# Mutating a minibinder against a winged helix-turn-helix domain

The target was a bacterial winged helix-turn-helix domain-containing protein.

Target sequence: LAATRVRRGGQPVHLTATEFKLLARLVRQAGQVVTHRALLTDVWGADHAEHTHYLRLYMSQLRAKLEAEPAEPHWLLTEPGIGYRLRAGEEPG

Starting binder sequence: SNAERNKAEFIIEAKSGRTIEIIIRPEGKTAEVEVSIDGGKPRKTILPAKEAFQLVASLMEKWAAQ

Predicted starting complex, target first:
Amino acid sequence: LAATRVRRGGQPVHLTATEFKLLARLVRQAGQVVTHRALLTDVWGADHAEHTHYLRLYMSQLRAKLEAEPAEPHWLLTEPGIGYRLRAGEEPG
Amino acid sequence: SNAERNKAEFIIEAKSGRTIEIIIRPEGKTAEVEVSIDGGKPRKTILPAKEAFQLVASLMEKWAAQ
């Protein structure tokens, strides 16, 4: 998942199993905020629901692999205090 | 607003060695979806943007989890 104009037929980006699961969970609800707890529970299990710093690190790694400008993400958005959201292409108006 | 294009490219590799490449180009509420299997001929369709991403999620879950 790379949101750049130069990624048509570009090189594939390898994701670890955990990174892949995290991305798939966000894609499942693209356009909607997925809470920190939901992401942690669904990817790492209920025993890890409080490990928000791990989630933050994995999201940073995904952005580094998938965003054209990881510091200004286009696809993998933070909703502060709530969770993360994958952009679904809806026009902001 | 004219030279820039948003696209999301997914390359999913199953444990069987099969690959599927999906390119989603959202534009407002719809998206052009292009799918290639094992490097084969791409097939294009237009879907609502949410459905395009849900298709990708289903494929990711089926292919990687199997």
């Amino acid at each position: 998942l790379a949101a750049t104009r130069v990624r048509r037929g570009g090189q594939p980006v390898h994701l670890t199993a955990t990174e892949f699961k995290l991305l798939a969970r966000l894609v499942r609800q693209a356009g909607q905020v997925v809470t920190h707890r939901a992401l942690l529970t669904d990817v790492w299990g209920a025993d890890h629901a409080e490990h928000t710093h791990y989630l933050r690190l994995y999201m940073s790694q995904l952005r580094a692999k998938l965003e054209a400008e990881p510091a200004e993400p286009h696809w993998l958005l933070t909703e502060p205090g709530i969770g993360y959201r994958l952009r679904a292409g809806e026009e902001p108006g | 607003s004219n030279a820039e294009r948003n696209k999301a490219e997914f390359i999913i590799e199953a444990k069987s060695g099969r690959t599927i490449e999906i390119i989603i180009r959202p534009e407002g509420k719809t998206a052009e979806v292009e799918v290639s299997i094992d490097g084969g001929k791409p097939r294009k369709t237009i879907l609502p943007a949410k459905e395009a991403f849900q298709l990708v999620a289903s494929l990711m879950e089926k292919w990687a989890a199997q």

All structures and effects on binding described here were predicted by computer, and none was measured.

## Design 1: F53D

F53, in the binder's helix, rested against target residues V27, A30, L86 and A88. The predicted change in binding for F53D was a large decrease.

The mutant could not be placed reliably on the target. Aspartate is short and charged, so it probably left this nonpolar patch unfilled while bringing a carboxylate into surroundings that could not satisfy it. The starting design remained the current lead.

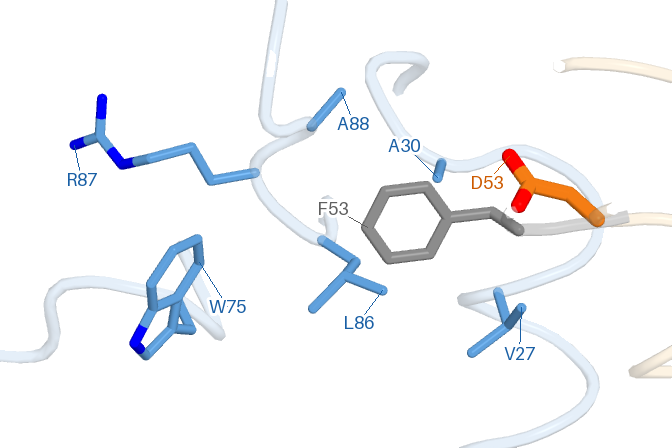
F53D near target V27, A30, L86 and A88, with the old side chain in gray, the new one in orange and target residues in blue. Only one of the repeated predictions is pictured each time, with dashes for its possible hydrogen bonds; the description keeps to bonds found in a majority of the models.

## Design 2: S58D

S58, also in the binder's helix, formed a hydrogen bond with target R28. Applied to the current lead, S58D was predicted to be neutral for binding.

D58 formed a salt bridge with the same arginine. Trading one polar interaction for another may gain little where water competes for both partners. The mutation was not kept.

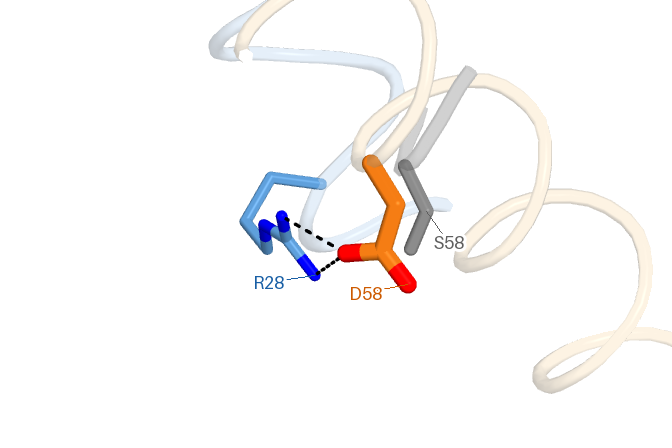
Binder mutation S58D beside target R28.

## Design 3: A57P

The methyl group of binder A57 lay against V27 and R28 in a target helix. When binding was evaluated computationally, A57P hurt it severely.

No dependable bound structure emerged. Proline lacks the amide hydrogen that a helix needs, and its ring takes up more room than a methyl group. Either distortion or crowding could explain the loss, and A57 stayed.

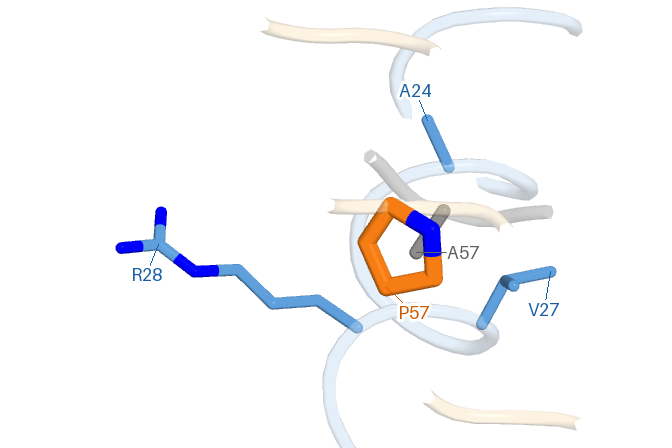
Binder mutation A57P with target A24, V27 and R28.

## Design 4: E61R

E61, one helical turn beyond binder A57, formed a salt bridge with target R28. Compared with the current lead, the computed outcome for E61R was strongly negative for binding.

The binder's position on the target became uncertain. Reversing the charge removed the salt bridge's acidic partner and probably set two arginines against each other. E61 was retained.

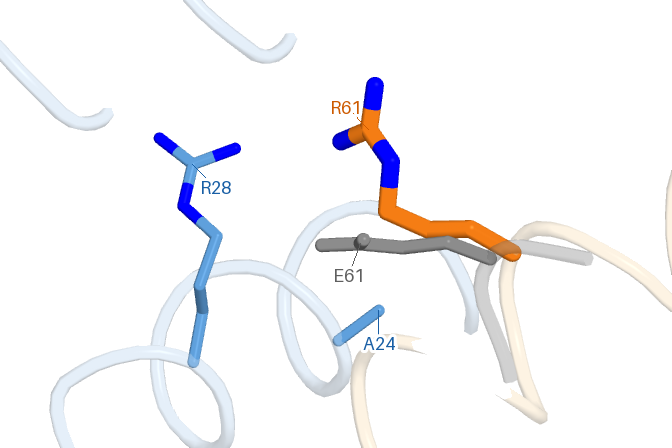
Binder mutation E61R with target A24 and R28.

## Design 5: A57K

This design returned to binder A57 and its contacts with target V27 and R28. With A57K in place, the target was predicted to be engaged far worse than by the current lead.

Again, no trustworthy arrangement was found. Lysine is comfortable in helices, so the likelier problem was fitting a long side chain into an alanine-sized space, perhaps worsened by its positive charge near target R28. The mutation was discarded.

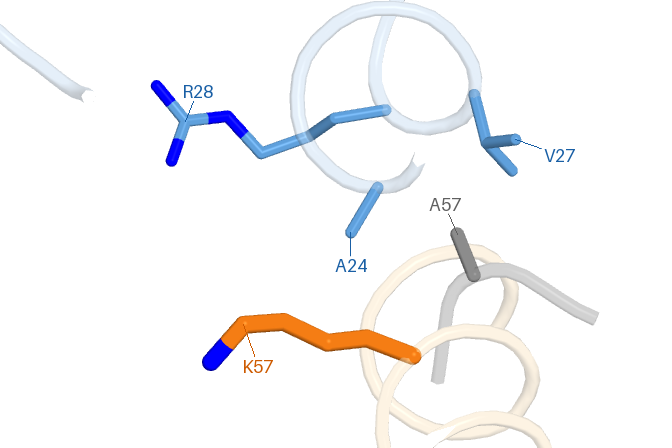
Binder mutation A57K with target A24, V27 and R28.

## Design 6: K50S

K50, near the start of the binder's helix, had no lasting contact with the target. For K50S, essentially no change in binding was predicted.

S50 was likewise unengaged, although binder F10 picked up a contact with target V6. Position 50 appeared to lie outside the working interface, and the current lead was unchanged.

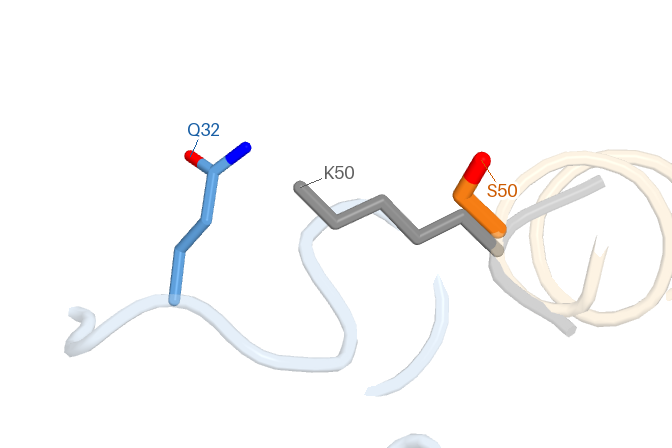
Binder mutation K50S with target Q32.

## Design 7: F53L

Here leucine replaced the binder phenylalanine that lay against target V27, A30, L86 and A88. F53L was predicted to be highly detrimental to binding.

The modelled complex was too uncertain to assign contacts. Because leucine is also nonpolar, hydrophobic character alone seemed insufficient here. The patch probably needed the reach and flat face of an aromatic ring, and F53 stayed.

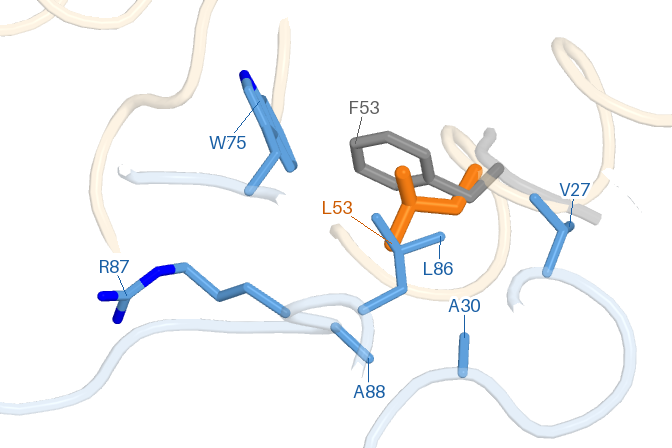
Binder mutation F53L among target V27, A30, L86 and A88.

## Design 8: V56L

V56, in the binder's helix, touched target V27. In the computed evaluation, V56L neither helped nor hurt binding.

L56 still touched V27, but the binder shifted. Binder R5 gained a hydrogen bond involving the backbone with target W75, and binder E9 settled against target R7 with a backbone-to-backbone hydrogen bond. Meanwhile, binder I11 lost target P12, and binder S58 lost its bond to target R28. These gains and losses may have cancelled out. The mutation was not adopted.

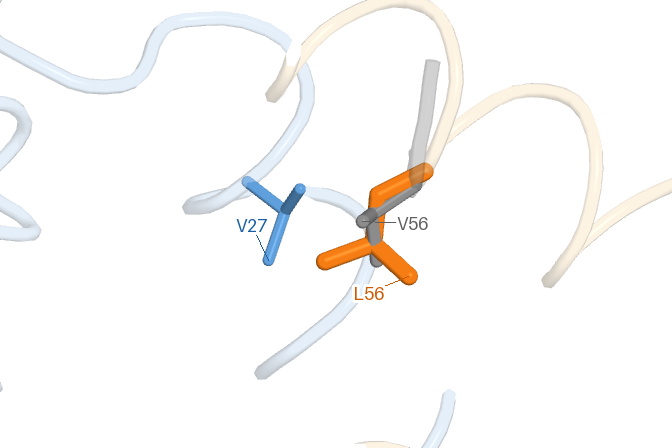
Binder mutation V56L beside target V27.

## Design 9: S58Y

This design placed tyrosine at binder position 58, where serine hydrogen-bonded to target R28. Against the current lead, the computed outcome for S58Y was flat for binding.

Y58 made no persistent target contact, while binder R5 gained a hydrogen bond involving the backbone with target H74. Together with S58D, this suggested that a polar link from position 58 was dispensable. The starting design was still the current lead.

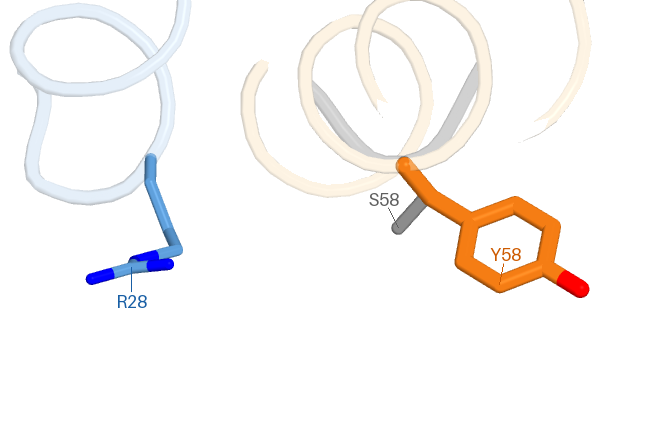
Binder mutation S58Y with target R28.

## Design 10: E9N

E9, in the binder's first strand, only grazed target R7 and R8. With E9N in place, the target was predicted to be engaged better than by the current lead.

N9 merely brushed target V6. Three binder residues also lost contacts: A8 with target W75, I11 with target P12, and F53 with target L86. These changes did not explain the improvement, nor would one normally expect to gain by removing an acid near arginines. The E9N design became the current lead.

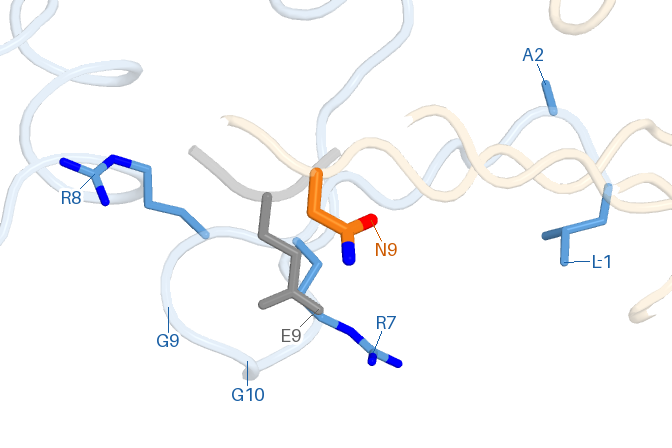
Binder mutation E9N with target residues including R7, R8, G9 and G10.

## Design 11: A8L

A8, in the binder's first strand, had touched target W75 in the starting design but had no consistent contact in the current lead. The predicted change in binding for A8L was a large increase.

L8 nestled against target L66, W75 and L86. Its longer, branched side chain probably filled a hydrophobic recess that alanine could not, shielding those residues from water.

Neighboring contacts changed too. Binder N6 gained a hydrogen bond to target H74, and binder N9 came to rest against target R7. Binder F10 moved from target V27 to L23, while binder M60 lost its contact with that leucine. The mutation was kept, making A8L/E9N the current lead.

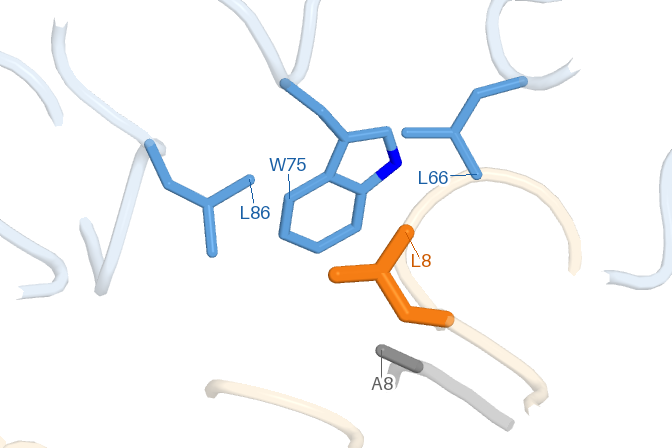
Binder mutation A8L with target L66, W75 and L86.

## Design 12: F53V

In the current lead, binder F53 contacted target A30, L86 and A88. Applied to this binder, F53V was predicted to be very harmful to binding.

V53 still reached target A30 and A88 but not L86, which also lost its contact with binder L8. Binder N6 and I24 made new contacts around target H74 and W75, but N6 lost its hydrogen bond to H74, and binder I12 parted from target T4. As with leucine, a smaller, nonaromatic side chain seemed unable to fill the site. F53 was retained.

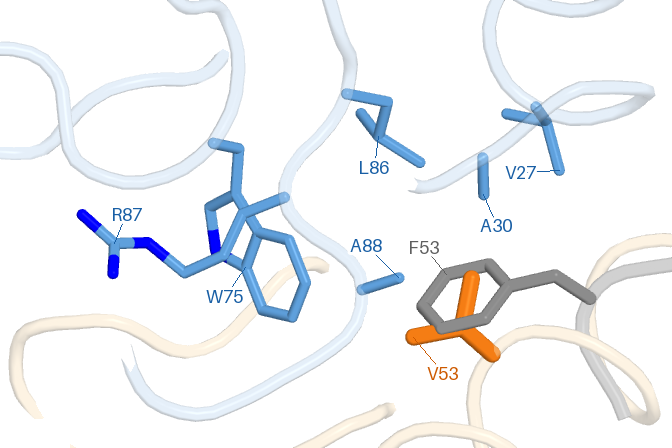
Binder mutation F53V among target V27, A30, L86 and A88.

## Design 13: F53Y

This mutation added a hydroxyl to the binder ring that contacted target A30, L86 and A88. When binding was modelled, F53Y neither improved nor weakened it.

Y53 preserved those contacts and also reached target V27, while binder P26 lost touch with target A88. Tyrosine was the only tolerated replacement among those tried here, supporting the inference that the aromatic ring mattered. With no clear advantage, it was not carried forward.

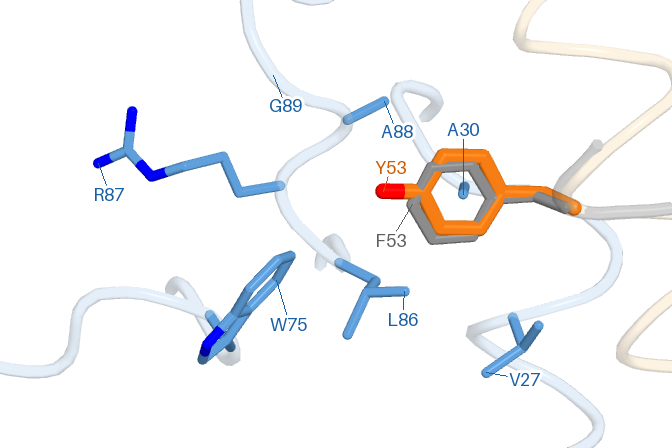
Binder mutation F53Y among target V27, A30, L86 and A88.

## Design 14: E13S

E13, in the binder's first strand, formed a backbone-to-backbone hydrogen bond with target A3. Relative to the current lead, the computed outcome for E13S was unchanged binding.

S13 made the same bond. Strand pairing uses main-chain atoms, which probably explained why the side chain could be exchanged so freely. The current lead kept E13.

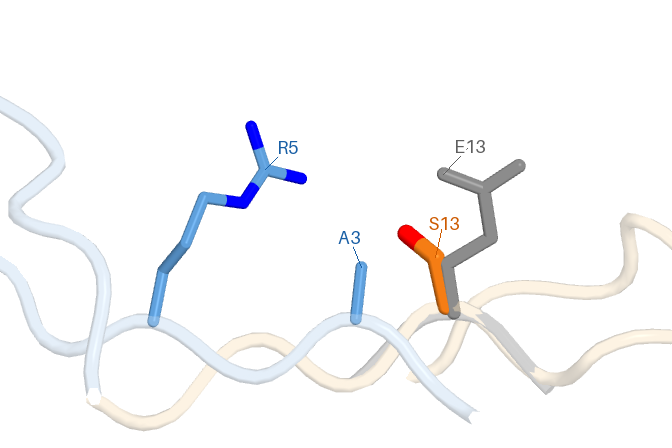
Binder mutation E13S with target A3 and R5.

## Design 15: A57V

Binder A57 still sat against target V27 and R28 in the current lead. With A57V in place, predicted engagement of the target was much poorer.

The binder shifted, and V57 touched target A24 and V27 but not R28. Binder N6 and A49 gained contacts, but binder L8, I11 and I12 lost theirs with target L86, R5 and T4, respectively. Valine, like proline and lysine, is larger than alanine, so all three results pointed to a shortage of space between the helices. The mutation was dropped.

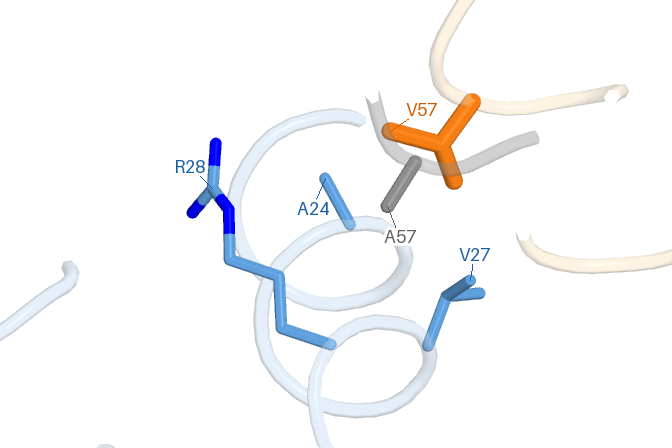
Binder mutation A57V with target A24, V27 and R28.

## Design 16: R5D

R5, in the loop before the binder's first strand, made only glancing contact with target H74 and W75. For R5D, the predicted change in binding was negligible.

D5 had no sustained contact with the target. Tolerance of a full charge reversal suggested that this side chain contributed little at the edge of the interface. The current lead stayed as it was.

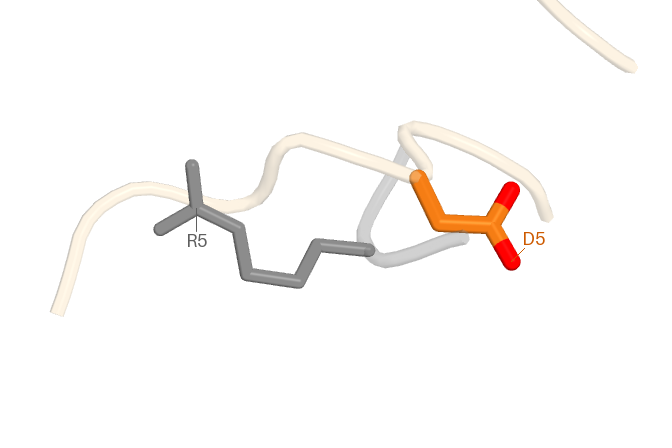
Binder mutation R5D, with no target residue close enough to be drawn.

## Design 17: N6L

N6, in the same binder loop, hydrogen-bonded to target H74 and leaned against target W75. N6L was predicted to be neutral for binding the target.

L6 lay against H74, without the hydrogen bond or the W75 contact. Nonpolar contact may have compensated, or the original interactions may have been worth little. N6 was retained.

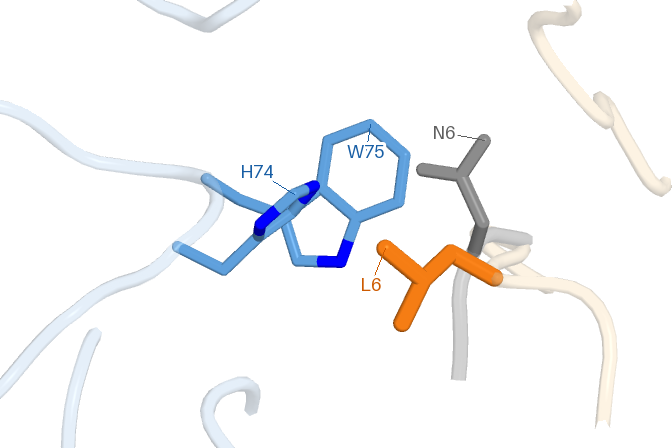
Binder mutation N6L with target H74 and W75.

## Design 18: E21D

E21, in the binder's second strand, formed a salt bridge with target R7. In the computed evaluation, E21D did not help or hurt binding.

D21 maintained the salt bridge despite being shorter, perhaps because the flexible arginine could adjust. Since both residues are acidic, this design did not test whether the charge was needed. The mutation was not kept.

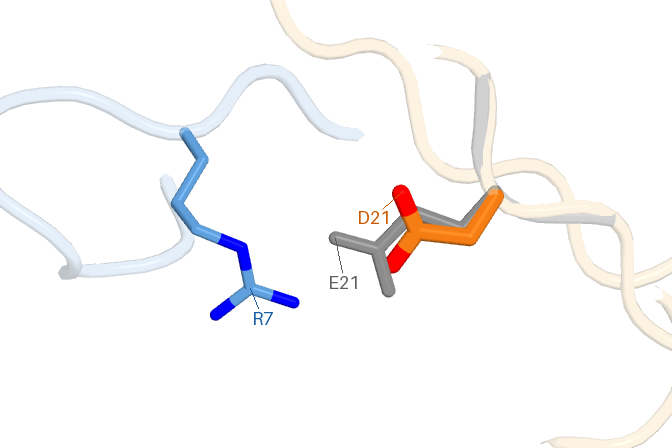
Binder mutation E21D beside target R7.

## The resulting binder

The best design overall was A8L/E9N, which was predicted to bind far better than the starting design and had a confidently modelled interface.

Final binder sequence: SNAERNKLNFIIEAKSGRTIEIIIRPEGKTAEVEVSIDGGKPRKTILPAKEAFQLVASLMEKWAAQ

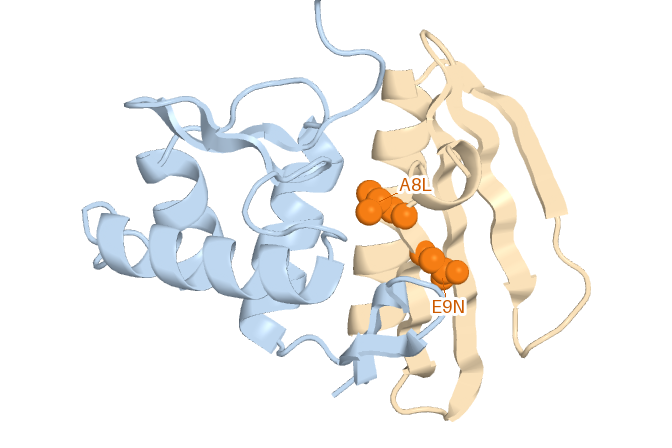
The final complex, with the target in pale blue, the binder in pale orange and the side chains changed by A8L/E9N as orange spheres.

## What this target wants from a binder

The predictions favored hydrophobic side chains sized to their sites. Binder position 8 did much better with leucine than alanine, reaching target L66, W75 and L86. Position 53 needed an aromatic ring, phenylalanine or tyrosine, against target A30, L86 and A88. Position 57 did best as a small alanine against target V27 and R28. Binder F10, I12, V56, M60 and A64 extended the nonpolar surface across target V6, F20, L23, A24 and V27, although only V56 was varied.

Among polar features, the predictions favored glutamate over arginine at binder position 61, opposite target R28, and asparagine over glutamate at position 9, for reasons the contacts left unclear. In the final model, binder N9, I11 and E13 paired through their backbones with target R7, R5 and A3. Binder positions 5, 6, 13, 21, 50, 56 and 58 accepted the mutations tried without a predicted gain.

The predictions argued against smaller, nonaromatic residues at binder position 53, proline or other larger side chains at 57, and a positive charge at 61 facing target R28.